Student: The target is an immunity 50 family protein from Burkholderiaceae. The site takes in its N-terminal loop, the helix that follows and a strand near its C-terminus, and the binder is a helical miniprotein of 67 residues.

Target sequence: MNTHDRVMNPQALTSLYGDFPSLNGAELIDANFQCNEPLLTAKFVTREKPRASPKRWPQHYDEVIIELSFIGVRRLLFREWDYKNTIDRFELDFAGNRASVRISCESGAALEFLCDWMRIESVNYGLIGTP

Starting binder sequence: MSEEELKEEGFKLYMELIKLMDRKQGVDDSAIDEAQARKSFEIMVKDAGVERVMDMLKSWIAEKANQ

The predicted pose of the binder on its target:
Amino acid sequence: MNTHDRVMNPQALTSLYGDFPSLNGAELIDANFQCNEPLLTAKFVTREKPRASPKRWPQHYDEVIIELSFIGVRRLLFREWDYKNTIDRFELDFAGNRASVRISCESGAALEFLCDWMRIESVNYGLIGTP
Amino acid sequence: MSEEELKEEGFKLYMELIKLMDRKQGVDDSAIDEAQARKSFEIMVKDAGVERVMDMLKSWIAEKANQ
Repeated sequence: MNTHDRVMNPQALTSLYGDFPSLNGAELIDANFQCNEPLLTAKFVTREKPRASPKRWPQHYDEVIIELSFIGVRRLLFREWDYKNTIDRFELDFAGNRASVRISCESGAALEFLCDWMRIESVNYGLIGTP
Repeated sequence: MSEEELKEEGFKLYMELIKLMDRKQGVDDSAIDEAQARKSFEIMVKDAGVERVMDMLKSWIAEKANQ
């Protein structure tokens, strides 16, 4: 089974990185849960540079901002959120009938859940120091 | 409409969404792996049924078209 089989639009990242970036060492900057769908949306900031940048991006940029949505979220655990949450380990496991997502941060923050699919909402460049 | 016809219509919506998102990023449409996209679409249909998948795709396309 391809690890991207439960990713609805994997080319949004694989066209840039060749594969899905690990997101270890990235910063988890936003998480929003809508329990009535259920849907979890999270934003990540990484300094891992793409192999190929989109033509419309500037030649020089500091980071990549990745927004992911997780659809069909169940058994959500969200604990120890802190001001800065650098990801120590970002784990996606697609081996079962559901995807398993486990994010652990250096701060002690953790985000864990099961989901049906992942959707790449957006991938954009970022500039450090912009408010 | 047969289940296979509905799945094919749904796959066309899925490809439309992927192309829309790729254009917003400036990614070349020719980089799309249609075989993998169909495999992912079939998993979505298996999990949720084609009608629900089509409803989600239509909603997504409308959302992305307005951004």

How is each substitution judged?

Tutor: Every structure and every effect comes from a computed prediction of the complex, with nothing measured at the bench. Each variant is compared with the parent, the best design up to that point.

Student: What does M21F do in the binder's first helix?

Tutor: It is expected to reduce affinity. M21 rests against target N9, and with phenylalanine the binder cannot be placed reliably. A rigid ring may fit less well than flexible methionine.

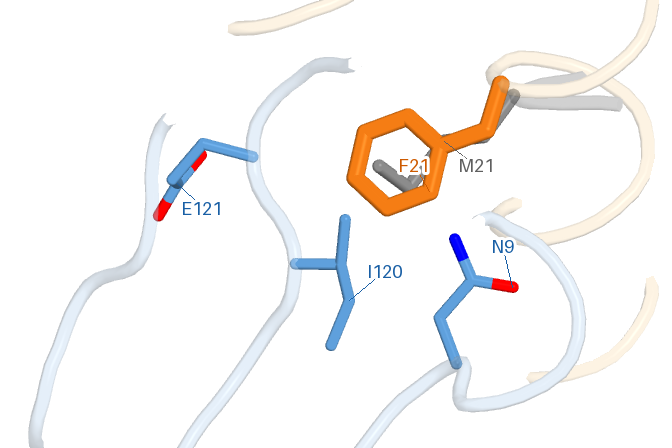
M21F near target N9, I120 and E121, with the old side chain in gray, the new one in orange and target residues in blue. Throughout, dashed lines are the polar contacts of just the one model drawn; the text follows the consensus of the predictions, so the two can differ.

Student: And D47P, in the second helix?

Tutor: That variant scores below the parent. Binder D47 forms a salt bridge with target R6, while the proline version has no dependable binding mode. Proline removes the charge and tends to break helices, and either could be responsible.

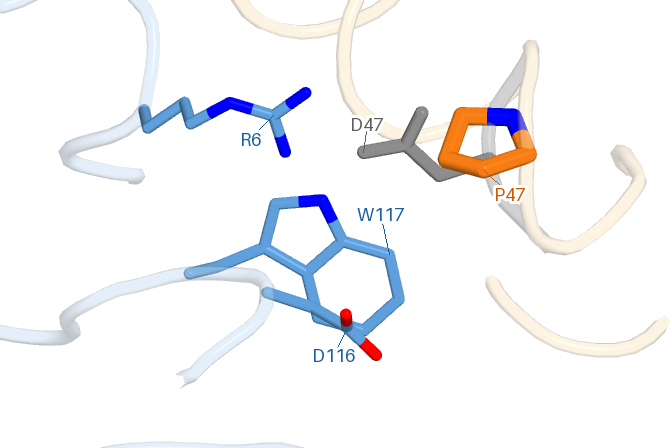
D47P overlaid on the parent's pose, with target R6, D116 and W117.

Student: What about R52H, in the third helix?

Tutor: It scores about level with the parent and is not kept. Binder R52 only grazes target W117, and histidine makes no lasting contact. Binder Q25 also loses its hydrogen bond to the backbone of target A12, and binder M56 leaves W117, apparently at little net cost.

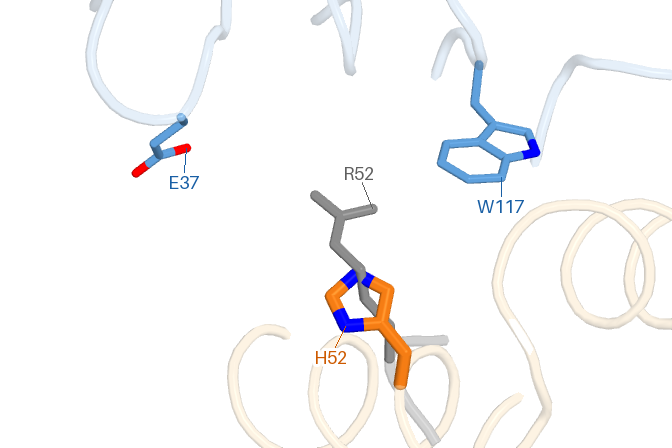
R52H with target E37 and W117.

Student: How does Q36I fare in the second helix?

Tutor: It underperforms in silico. Binder Q36 lightly brushes target N2, H4 and D5, and isoleucine leaves the docking uncertain. A branched, nonpolar side chain may be a poor match for this polar stretch of loop.

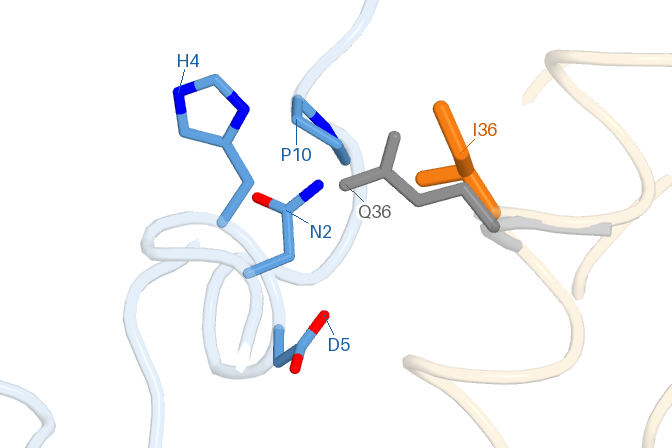
Q36I overlaid on the parent's pose, with target N2, H4, D5 and P10.

Student: One turn along, what happens with S40A?

Tutor: This is predicted to destabilize the complex. Binder S40 hydrogen bonds to the backbone of target D5. Alanine suits a helix but has no hydroxyl, and its unresolved placement suggests that the bond helps position the target's loop.

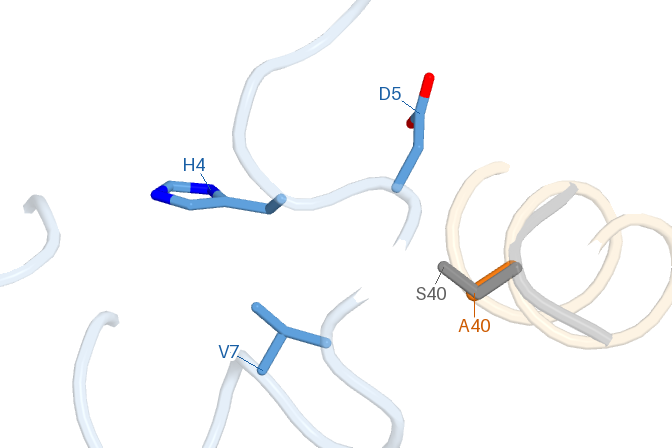
S40A overlaid on the parent's pose, with target H4, D5 and V7.

Student: What does Y14R do in the first helix?

Tutor: Affinity is expected to drop. Binder Y14 lies against target M8 and hydrogen bonds to its backbone. No trustworthy arrangement emerges with arginine, perhaps because a flexible, charged chain cannot replace an aromatic ring beside methionine.

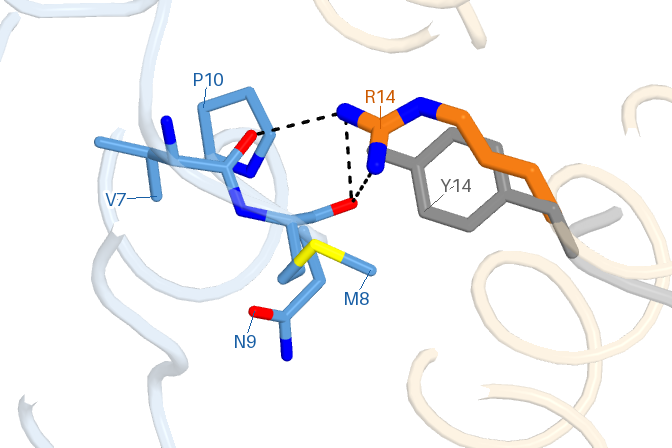
Y14R with target V7, M8, N9 and P10.

Student: And K39M, in the second helix?

Tutor: It scores below the parent, which is still the starting design. Binder K39 both leans on target D5 and forms a salt bridge with it. Methionine has similar reach but no charge, a plausible reason for the loss, although its own contacts are too uncertain to read.

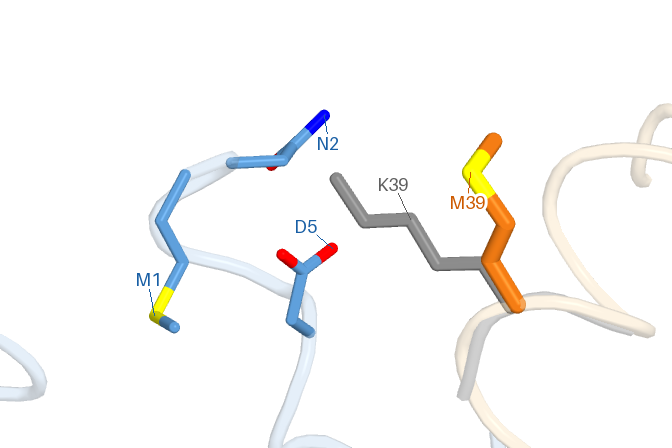
K39M overlaid on the parent's pose, with target M1, N2 and D5.

Student: What does Q36H do in the same helix?

Tutor: It outperforms the parent in silico by a wide margin and becomes the new parent. Where glutamine only skims the loop, H36 hydrogen bonds to the backbone of target H4 and V7 and sits against P10. Histidine offers a flat ring together with polar nitrogens, which may explain why it suits a spot that isoleucine does not.

Binder Q25 changes partners too. It gives up its bond to target A12, meets S122, and hydrogen bonds to the V123 backbone and, through its own backbone, to R56.

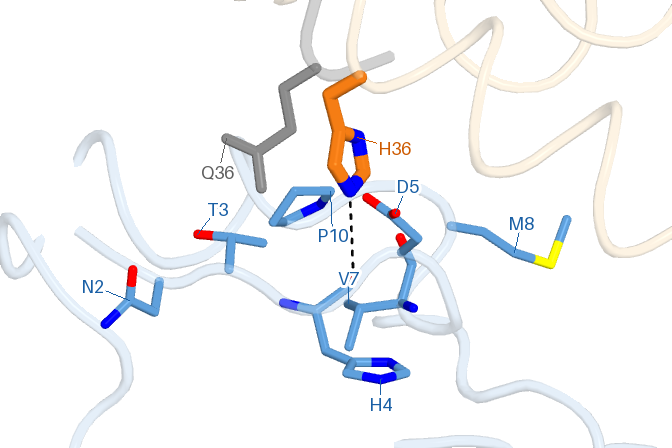
Q36H with target residues including H4, D5, V7 and P10.

Student: What about Q25L, at the end of the first helix?

Tutor: A large reduction in affinity is predicted. Leucine touches target A12 and V123, but the hydrogen bonds to V123 and R56 and the contact with S122 disappear. Binder M21 also leaves target R119, and binder A31 and I32 leave target Q11. New contacts, including a salt bridge from binder K39 to target D5, do not compensate. The position seems to need a polar group for the strand's backbone.

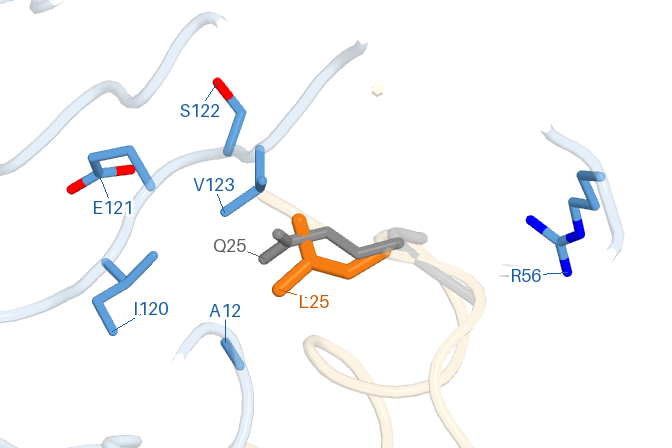
Q25L with target residues including A12, R56, S122 and V123.

Student: How does K64R fare in the third helix?

Tutor: It scores far below the parent. Binder K64 pairs with the negative charge of target E121 while lying close to positive R119. Arginine's broader charged group might be harder to accommodate beside R119, but the variant's structure is too uncertain to confirm that.

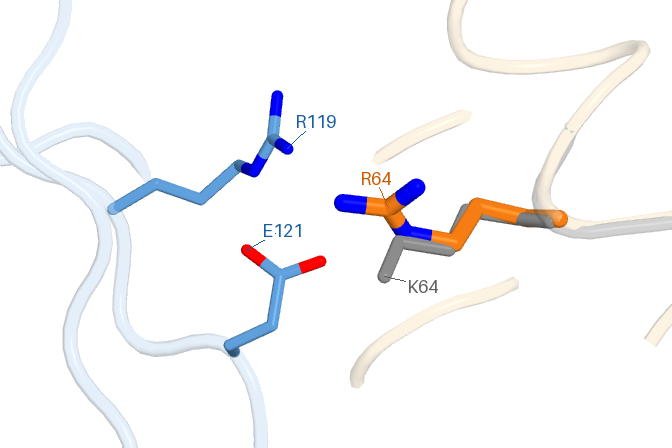
K64R overlaid on the parent's pose, with target R119 and E121.

Student: And I32T, in the loop between the first two helices?

Tutor: It is predicted to destabilize the complex greatly. Binder I32 nestles against target Q11, and the threonine variant finds no convincing fit. Threonine is also branched, but smaller and more polar, so it probably covers Q11 less well.

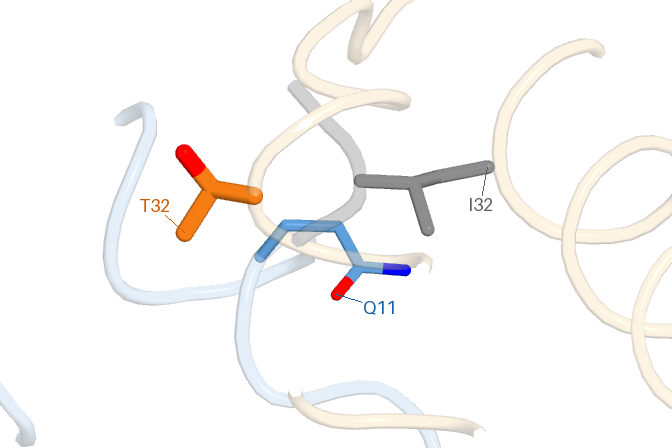
I32T overlaid on the parent's pose, with target Q11.

Student: What does Y14I do?

Tutor: It underperforms badly in silico. Tyrosine's packing and hydrogen bond with target M8 both vanish, and isoleucine holds no consistent contact. Binder I43 gains target W117, but binder K24 and Q25 lose their backbone bonds to target R56, and binder I32 loses target Q11. Together with Y14R, this suggests that neither length nor hydrophobicity alone replaces tyrosine.

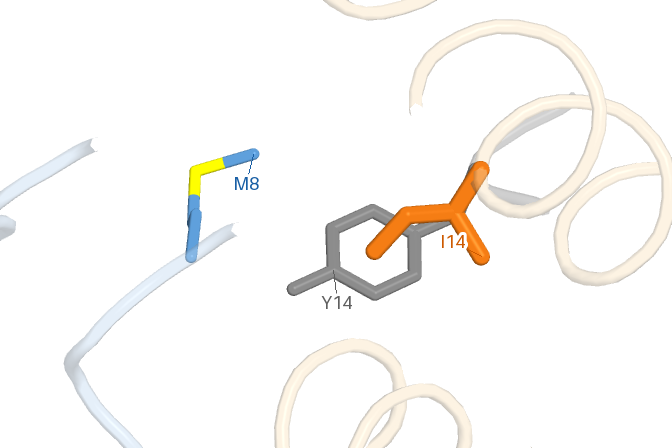
Y14I with target M8.

Student: What about K39P?

Tutor: That is expected to reduce affinity sharply. In this parent, binder K39 rests on target D5 without the salt bridge, and proline leaves the binding geometry undetermined. Like methionine it removes the charge, and it probably also distorts the helix carrying H36 and S40.

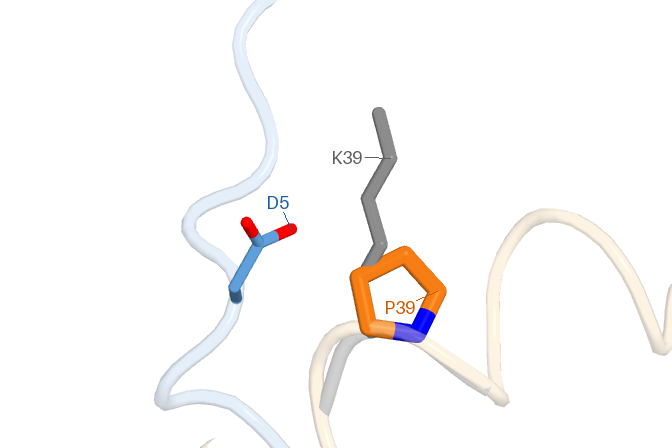
K39P overlaid on the parent's pose, with target D5.

Student: How does Q25N fare?

Tutor: It scores above the parent and is carried forward with Q36H. N25 keeps the contact with target S122 and the hydrogen bond to the V123 backbone, though not the bond to R56. Elsewhere, binder A48 meets target W117, and binder E63 comes near the like-charged target E37. Asparagine retains the amide that leucine lacks, and its shorter chain may fit the strand more easily.

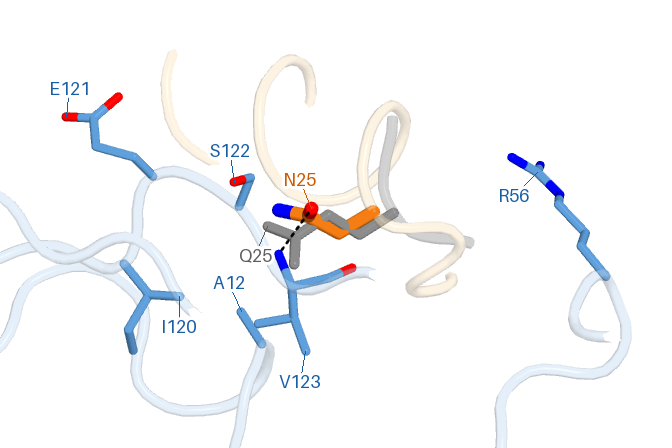
Q25N with target residues including A12, R56, S122 and V123.

Student: And D33W, in the binder's loop?

Tutor: This variant scores far below the parent. Neither aspartate nor tryptophan has a persistent contact with the target. Binder A31 loses target Q11, and binder E63 moves away from target E37, but the contacts do not explain so large an effect. A change in loop shape is one possibility.

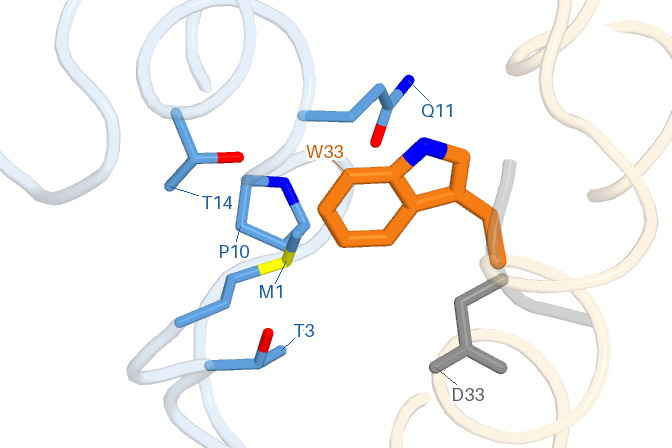
D33W with target M1, T3, P10, Q11 and T14.

Student: Next door, what does I32Y do?

Tutor: Strong destabilization of the complex is predicted. Isoleucine's contact with target Q11 gives way to a binder that cannot be positioned with confidence. Since the smaller threonine and the larger tyrosine both lose, the loop may depend on isoleucine's particular size and nonpolar character.

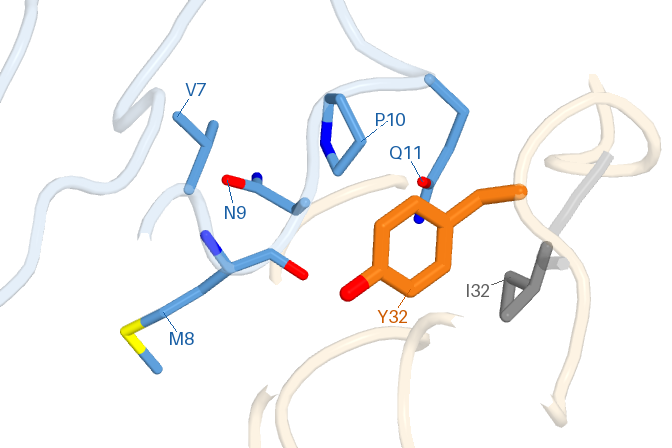
I32Y overlaid on the parent's pose, with target V7, M8, N9, P10 and Q11.

Student: What about D22S, in the first helix?

Tutor: It is expected to enhance affinity, and it is kept. Binder D22 both presses against target Q11 and hydrogen bonds to it, while serine retains just the hydrogen bond. Binder N25 gains a bond to the backbone of target E121, and binder H36 and S40 reach target T3 and W117, respectively. Binder D47 moves away from the like charge of target D116, while binder I18 and I43 lose their respective contacts with target M8 and R6. A smaller, neutral side chain may let the whole interface settle differently.

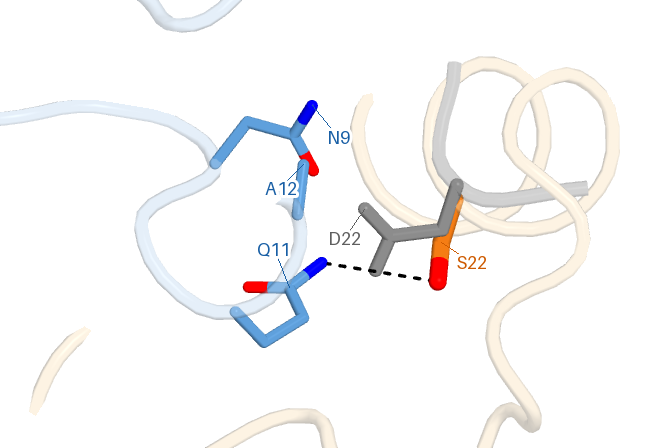
D22S with target N9, Q11 and A12.

Student: Which design comes out best overall?

Tutor: The one combining D22S, Q25N and Q36H. It scores far above the starting design, and its interface is predicted with confidence.

Final binder sequence: MSEEELKEEGFKLYMELIKLMSRKNGVDDSAIDEAHARKSFEIMVKDAGVERVMDMLKSWIAEKANQ

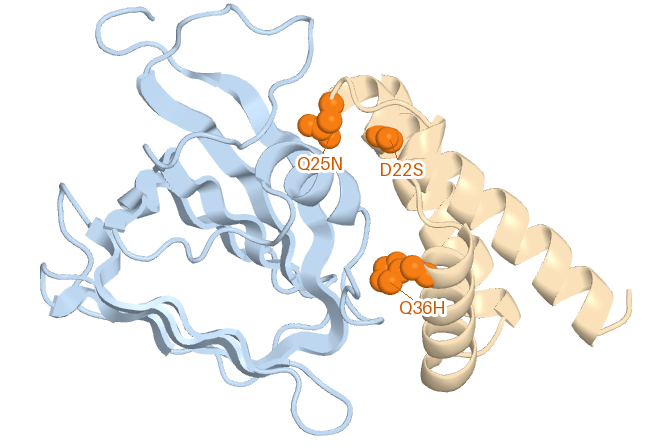
The whole final complex, with the target in pale blue, the binder in pale orange and the side chains changed by D22S, Q25N and Q36H as orange spheres.

Student: So what does this target want from a binder?

Tutor: The predictions favor polar side chains that reach the target's backbone: histidine at binder position 36 and serine at 40 for the N-terminal loop, and a short amide at 25 for the strand around E121 and V123. Beside target Q11, they favor a small, neutral hydrogen bonding group at 22 and isoleucine at 32.

Packing comes from binder Y14 against target M8, and from flexible M21, which ends up against target R119 and E121. Binder I43, M44 and W60 add nonpolar cover around target M8, I71 and W117, although no variant tests them. The favored charges are binder D47 facing target R6 and R98, and lysines at 39 and 64 beside target D5 and E121.

The predictions disfavor proline in the second helix, nonpolar replacements at 25, 36, 39 and 40, and bulky aromatic rings at 21, 32 and 33. They also argue against giving up the tyrosine at 14, putting threonine at 32, or assuming that arginine can stand in for lysine at 64.